Engineer: The target is the RGS domain of mouse Regulator of G-protein signaling 14: SFERLLQDPRGLAYFTEFLKKEFSAENVTFWKACERFQQIPASDTKQLAQEAHNIYHEFLSSQALSPVNIDRQAWLSEEVLAQPRPDMFRAQQLQIFNLMKFDSYARFVKSPLYQECL

The starting minibinder is: MEELLKLREEIADSGDFDLGNELFEEHRDIYYEAGKSEEFDIYFKRSKESEMPFIINQHQQKLIQLFKEIIAAQ

Predicted structure:
């Protein structure tokens, strides 16, 4: 399943290479960053602030270096960075998870890279 | 800002993906001359062949973003 693929380091590496070939690897990079972010304790306000800033400006701002495309109803304003919480990116992460599950993964499982990964 | 760049919100809100695809095809040469033909071909194919609107929108947004990057580099 796609969920198991993302949890398996070998499967994730092959899927990442597949996304690079389709010029869409920012999606899995964002997903991974959000996974790590939600593991930061809510009490660790310094780490939360630093990592929320990094994710927002790498992937989500209008000037992002590796932008992911999030539906308008889930856009985050920069104001959320003032009080970061571990779950602040879950809606965006879910959108990107579903995008990969129903688009990229469907092609990946039919690809030569998937056969090599098995 | 160019009309193609303004389409970002119109495509997401209206689902007028046929208009988006017409504009991308009209501007194909701009992508190709910027050395982005491989990216263009993949995103454009995906925007035309998918049945799921959120997937179509994602690939059309990739095309718009790529166009912005090309213009900014000029």
């Amino acid at each position: 399943s796609f969920e198991r693929l993302l949890q398996d380091p070998r499967g994730l590496a092959y899927f990442t290479e597949f996304l690079k070939k389709e010029f869409s690897a920012e999606n899995v990079t964002f997903w991974k960053a959000c996974e790590r972010f939600q593991q930061i304790p809510a009490s660790d306000t310094k780490q939360l602030a630093q990592e929320a800033h990094n994710i927002y400006h790498e992937f989500l701002s209008s000037q992002a270096l590796s932008p992911v495309n999030i539906d308008r109803q889930a856009w985050l304003s920069e104001e959320v960075l003032a009080q970061p919480r571990p779950d602040m990116f879950r809606a965006q992460q879910l959108q990107i998870f579903n995008l990969m599950k129903f688009d990229s993964y469907a092609r990946f499982v039919k690809s030569p890279l998937y056969q090599e990964c098995l | 800002m160019e009309e193609l760049l303004k389409l970002r919100e119109e495509i997401a809100d209206s689902g007028d993906f046929d208009l988006g695809n017409e504009l991308f095809e009209e501007h194909r040469d701009i992508y190709y001359e910027a050395g982005k033909s491989e990216e263009f071909d993949i995103y454009f194919k995906r925007s035309k062949e998918s049945e799921m609107p959120f997937i179509i929108n994602q690939h059309q947004q990739k095309l718009i973003q790529l166009f912005k990057e090309i213009i900014a580099a000029q």

Analyst: All structures and binding outcomes here are computed predictions, with no measurements behind them.

Engineer: What happens with phenylalanine in place of Gly20 on the binder's helix 2, plus asparagine in place of Gln61 on helix 4?

Analyst: Predicted affinity is about the same, so the starting design stays. Position 20 has no lasting contact with the target as either residue. Gln61 rests against the target's Asn69, while the shorter asparagine only grazes it, which suggests that this contact matters little.

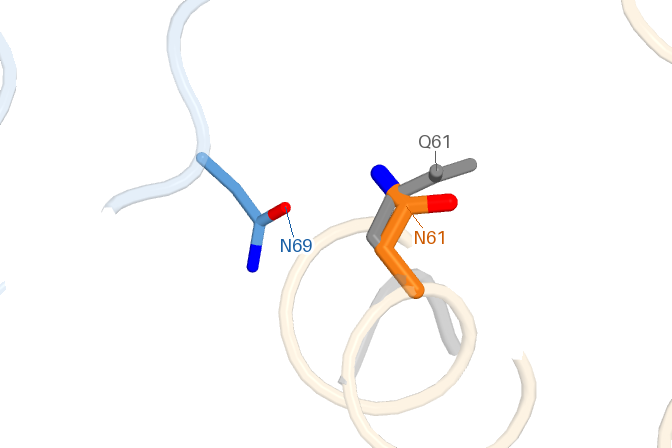
Asparagine in place of Gln61 near target Asn69, with the old side chain gray, the new one orange and the target blue. Here and below, any dashes link polar atoms that lie close in one sampled model; the text follows the consensus of the predictions, so the two can differ.

Engineer: And tyrosine in place of Ile30, on helix 2?

Analyst: The predicted effect is neutral, and the mutation is dropped. Neither side chain engages the target steadily. Elsewhere, binder Arg8 meets target Trp75, binder Glu9 forms a salt bridge with target Arg72, and binder Gln58 gains a hydrogen bond to target Asn69. Binder His59 loses its bond to target Asp103, so gains and losses may cancel.

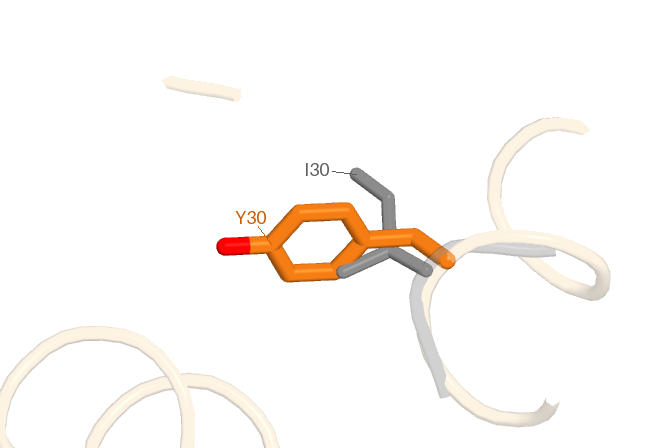
Tyrosine in place of Ile30, with no target residue near enough to draw.

Engineer: What does arginine in place of Ile55 do on helix 4?

Analyst: Predicted affinity falls sharply, so isoleucine stays. Ile55 lies against the target's Phe102 and Asp103. Arginine might seem a natural partner for that aspartate, but this variant has no reliable modelled binding position, so its contacts cannot be read. A long, charged side chain may simply fit poorly there.

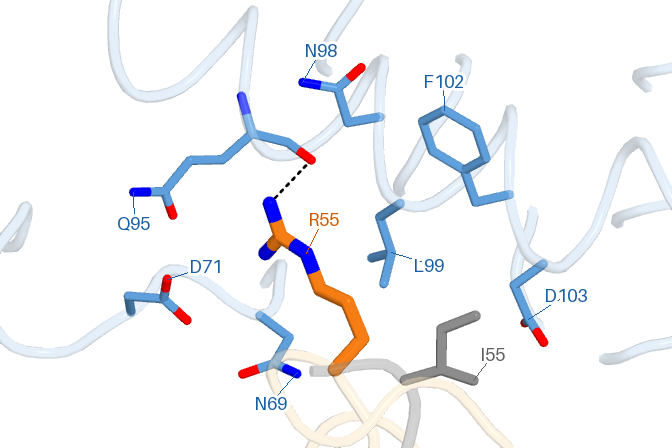
Arginine in place of Ile55, with target residues including Leu99, Phe102 and Asp103.

Engineer: How about tyrosine in place of Ile55?

Analyst: That is expected to hurt badly too, and it is not kept. Tyrosine still touches the target's Phe102 and Asp103 and also reaches Leu99. But despite some gains elsewhere, binder Met52 and Phe54 come off target Phe102, and binder Gln58 stops nestling against target Asn69. The bulky ring probably displaces its neighbours.

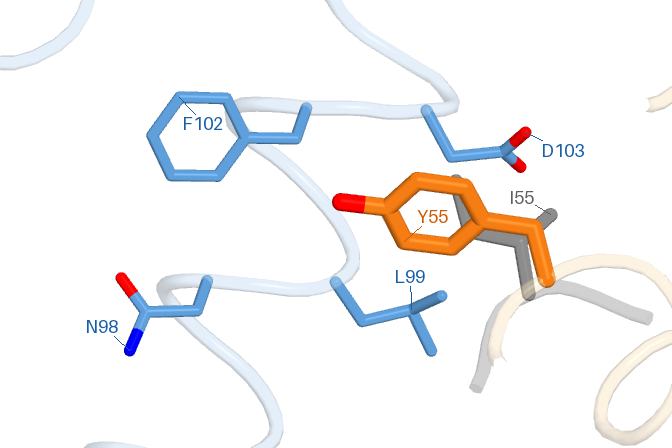
Tyrosine in place of Ile55, beside target Asn98, Leu99, Phe102 and Asp103.

Engineer: Suppose helix 4 has tyrosine in place of Phe54 together with histidine in place of Ile55.

Analyst: Predicted affinity hardly moves, and neither mutation carries forward. His55 keeps isoleucine's contacts with target Phe102 and Asp103, perhaps because it is more compact than tyrosine or arginine. Tyr54 holds target Leu99 but loses Phe102, which binder Met52 also leaves. Meanwhile, binder Tyr43 shifts its hydrogen bond from the backbone of target Phe23 to that of Glu22. Only the pair can be judged.

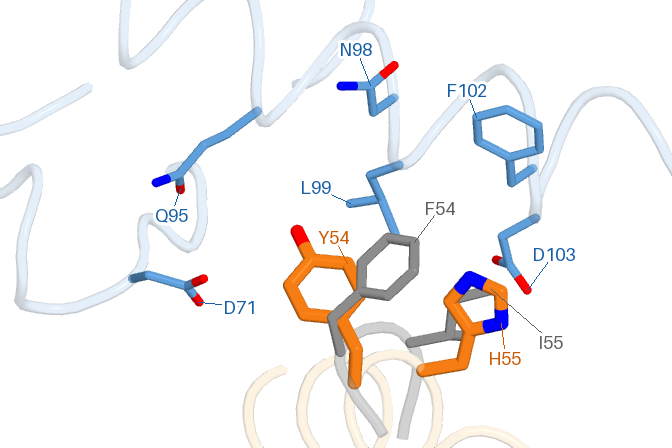
Tyrosine in place of Phe54 and histidine in place of Ile55, with target residues including Leu99, Phe102 and Asp103.

Engineer: What about glutamine in place of Phe54, alone?

Analyst: No real change is predicted, so the starting design remains the best so far. Phe54 covers the target's Leu99 and Phe102, whereas the polar glutamine finds no stable partner. Binder Met52 and Ile55 also lose touch with target Phe102. The contacts do not explain why these losses cost so little.

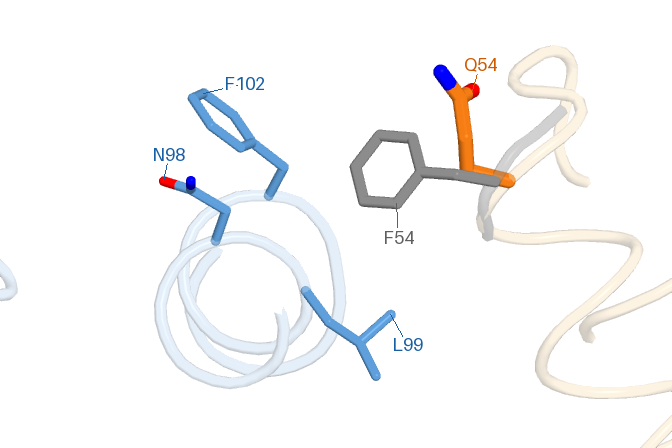
Glutamine in place of Phe54, near target Asn98, Leu99 and Phe102.

Engineer: One turn along helix 4, how does tyrosine in place of Gln58 fare?

Analyst: Predicted affinity rises, making this variant the best design so far. Gln58 sits against the target's Asn69 and Leu99 and hydrogen-bonds to the Asn69 backbone. Tyrosine keeps the packing and trades that bond for bonds to target Glu26 and Asn27, while binder Gln61 slips off Asn69. The likely advantage is a ring that fills the space while carrying a hydroxyl out to polar partners.

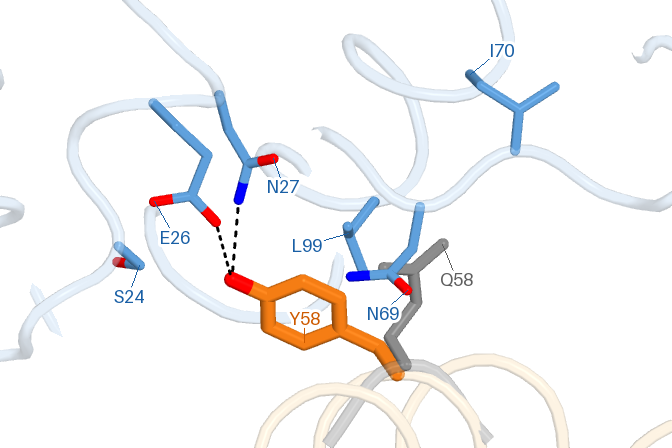
Tyrosine in place of Gln58, with target residues including Glu26, Asn27, Asn69 and Leu99.

Engineer: From that design, what follows from isoleucine in place of Tyr58?

Analyst: The predicted effect is negative, and tyrosine stays. Isoleucine still touches target Asn69 and Leu99, but its side chain cannot hydrogen-bond to Glu26 or Asn27. Binder Met52, Phe54 and Ile55 also lose target Phe102. Hydrophobic contact alone seems a poor substitute for tyrosine's reach and polar tip.

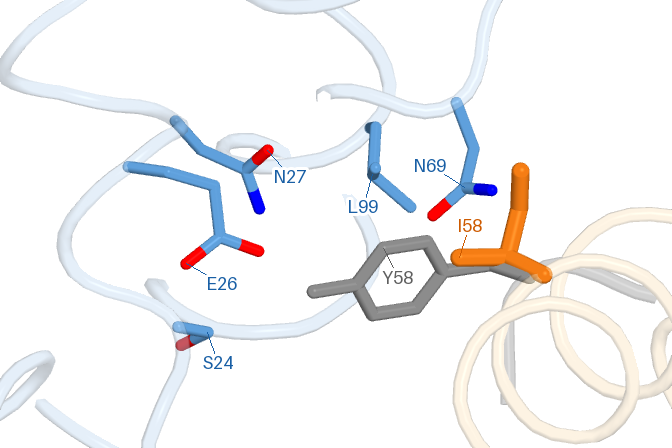
Isoleucine in place of Tyr58, among target Ser24, Glu26, Asn27, Asn69 and Leu99.

Engineer: And isoleucine in place of Phe54?

Analyst: It is expected neither to help nor to hurt, so Phe54 remains. The phenyl ring lies on target Leu99 and Phe102, while isoleucine merely brushes Leu99. Binder Glu9 picks up a contact with target Trp75. As with glutamine, the implication is that position 54 contributes less than its contacts suggest.

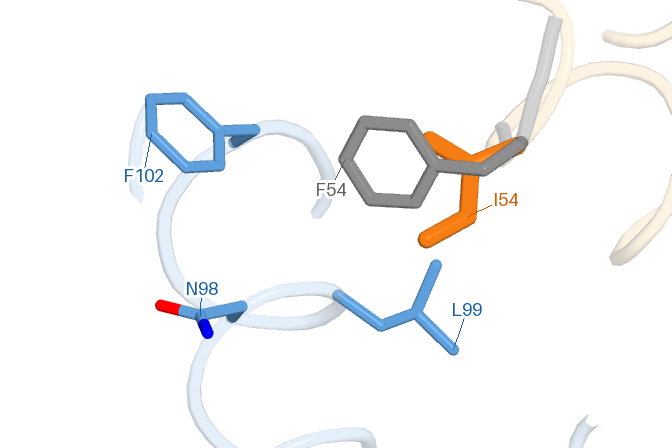
Isoleucine in place of Phe54, near target Asn98, Leu99 and Phe102.

Engineer: Over on helix 1, what does methionine in place of Arg8 do?

Analyst: The predicted effect is positive, and Met8 joins Tyr58 in the best design so far. Neither arginine nor methionine has a persistent target contact here, so the contacts do not account for the gain. Removing a positive charge might affect the binder's own fold or electrostatics, but that is conjecture.

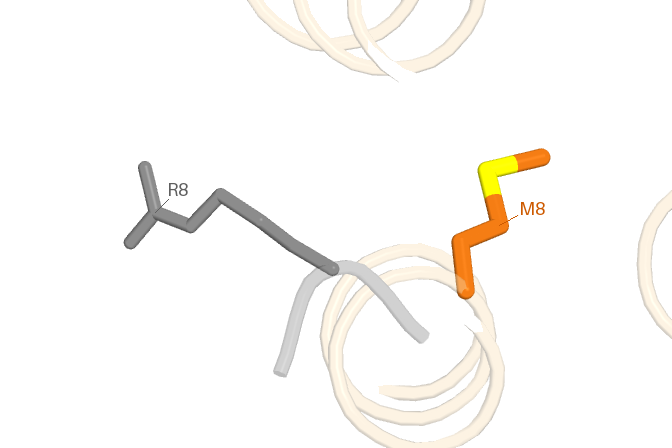
Methionine in place of Arg8, with the old binder overlaid on the new pose and no target residue close enough to draw.

Engineer: What comes of valine in place of Leu23, on helix 2?

Analyst: Predicted affinity holds level, and leucine is retained. Neither residue makes sustained contact with the target. Binder Gln65 loses its contact with target Pro67, apparently at little cost.

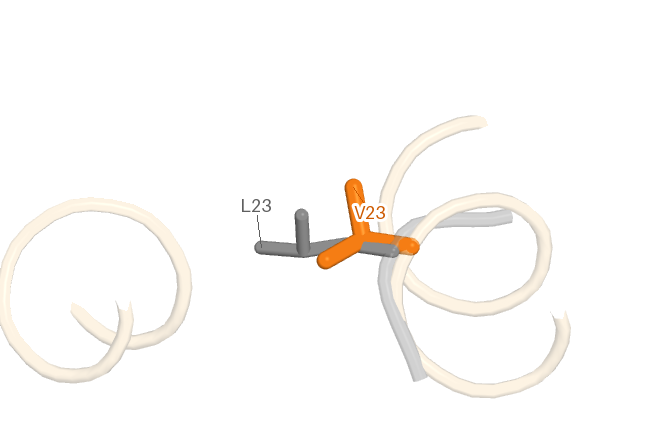
Valine in place of Leu23, with no target residue within drawing range.

Engineer: On helix 3, how about methionine in place of Ile42 with histidine in place of Arg46?

Analyst: Predicted affinity rises slightly, and both mutations enter the best design so far. Met42 keeps isoleucine's contact with target Phe23 and adds Glu22. Arg46 has a salt bridge to target Glu22 but presses against the target's similarly charged Arg107. His46 gives up that bridge, touches both residues and hydrogen-bonds to Arg107. Binder Tyr58 loses its bond to target Glu26. Broader packing or reduced repulsion could explain the small gain, but neither mutation can be credited alone.

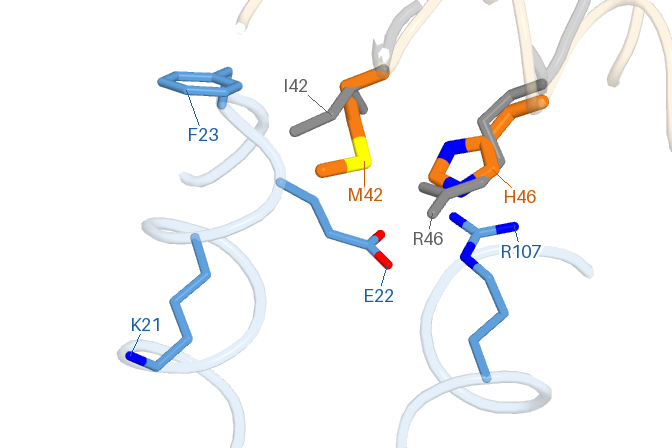
Methionine in place of Ile42 and histidine in place of Arg46, with target Lys21, Glu22, Phe23 and Arg107.

Engineer: Back on helix 4, what happens with serine in place of His59?

Analyst: The predicted effect is strongly negative, so histidine stays. His59 hydrogen-bonds to target Asp103, while serine, probably too short to reach, makes no regular contact. Binder Met42 also loses target Phe23, and binder Met52 loses target Phe102. A new bond from binder Lys62 to the target's Phe23 backbone evidently does not compensate.

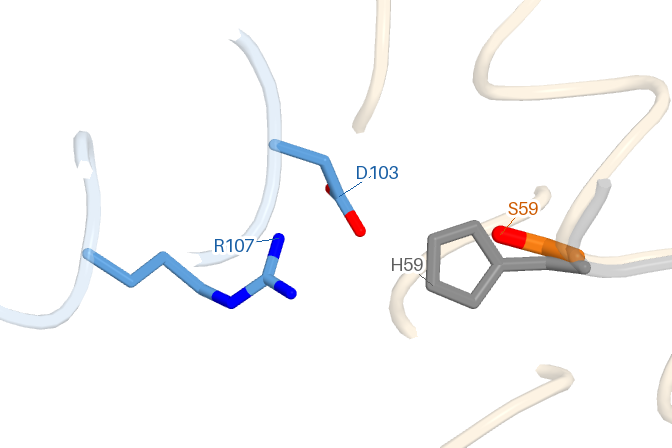
Serine in place of His59, near target Asp103 and Arg107.

Engineer: What about tyrosine in place of His46, on helix 3?

Analyst: Predicted affinity falls, and His46 is kept. Tyrosine still lies against target Glu22 and Arg107, but its hydrogen bond goes to Glu22 instead of Arg107. Binder Met52 again leaves target Phe102, and binder Lys62 bonds to the target's Phe23 backbone. The larger ring may nudge the binder into a less favourable seat.

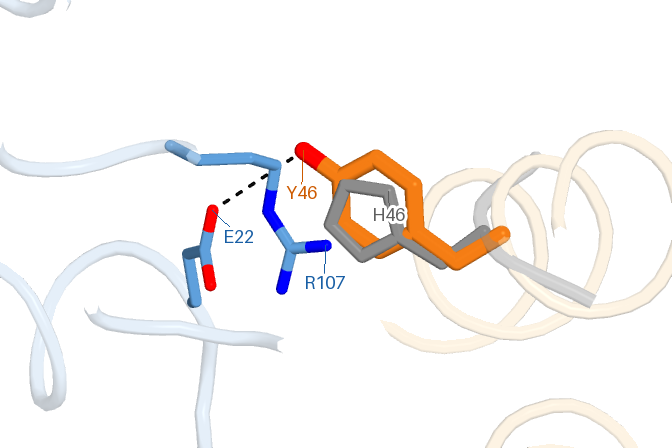
Tyrosine in place of His46, beside target Glu22 and Arg107.

Engineer: How does a variant do with phenylalanine in place of Asn21 on helix 2 and phenylalanine in place of Tyr43 on helix 3?

Analyst: Predicted affinity is essentially unchanged, and neither is adopted. Position 21 has no settled target contact before or after. Phe43 still leans on target Phe23 but, lacking the hydroxyl, loses the bond to its backbone. Binder Lys62 gains a bond to that backbone, possibly offsetting the loss.

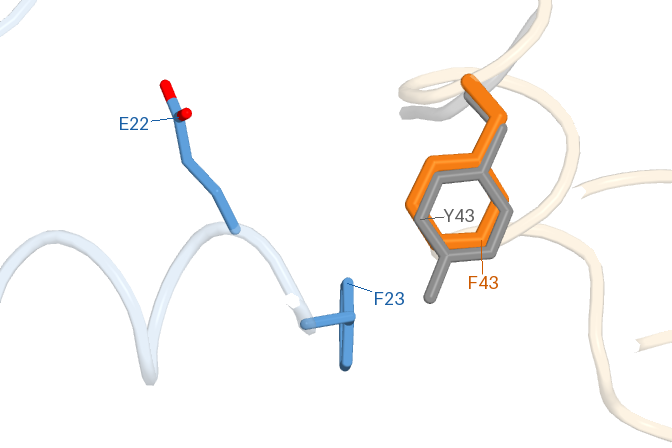
Phenylalanine in place of Tyr43, with target Glu22 and Phe23.

Engineer: And leucine in place of Glu39 on helix 3, with glutamate in place of His59 on helix 4?

Analyst: Together they are expected to hurt severely, so both are dropped. Leu39 touches target Phe23 as Glu39 does. Glu59 replaces the hydrogen bond to target Asp103 with a negative charge close to that acid, and binder His46 loses its bond to target Arg107. Position 59 is the likelier cause, given the repulsion and the serine result, though this pair does not isolate it.

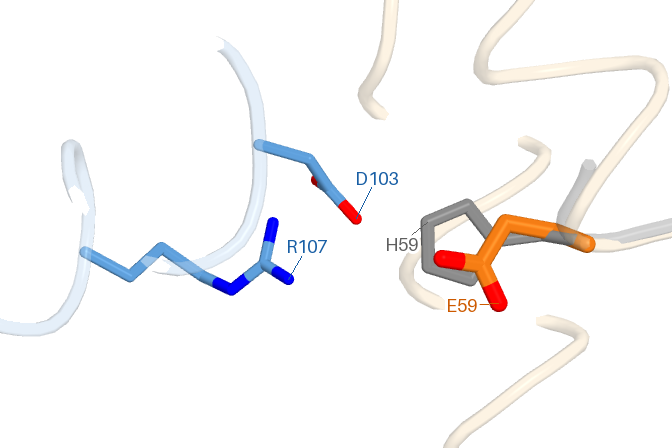
Glutamate in place of His59, near target Asp103 and Arg107.

Engineer: Which design comes out best overall?

Analyst: It has methionine in place of Arg8, methionine in place of Ile42, histidine in place of Arg46 and tyrosine in place of Gln58. Its predicted affinity is far above the starting design's, and its interface is modelled with confidence. The sequence is: MEELLKLMEEIADSGDFDLGNELFEEHRDIYYEAGKSEEFDMYFKHSKESEMPFIINYHQQKLIQLFKEIIAAQ

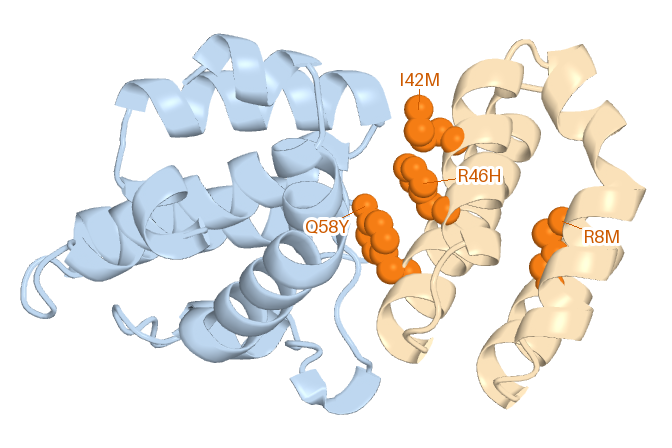
The whole final complex, with the target pale blue, the binder pale orange and the side chains that differ from the start as orange spheres.

Engineer: So what does this target want from a binder?

Analyst: The predictions favor an interface carried by helices 3 and 4. On helix 4, they favor tyrosine at 58, lying against target Asn69 and Leu99 and bonding to Asn27, and histidine at 59, bonding to target Asp103. Position 55 suits a compact residue such as isoleucine against target Phe102, while 54 is more forgiving. Binder Lys62 pairs with target Glu26, though no variant tests it.

On helix 3, binder Glu38, Glu39, Met42 and Tyr43 gather around target Phe23, and the hydroxyl at 43 appears dispensable. Methionine at 42 together with histidine at 46 is slightly preferred near target Glu22 and Arg107. Methionine at 8 is also favored, for reasons the contacts do not show.

The predictions argue against arginine or tyrosine at 55, tyrosine at 46, trading Tyr58 for isoleucine, and serine or, probably, an acid at 59, facing the target's Asp103.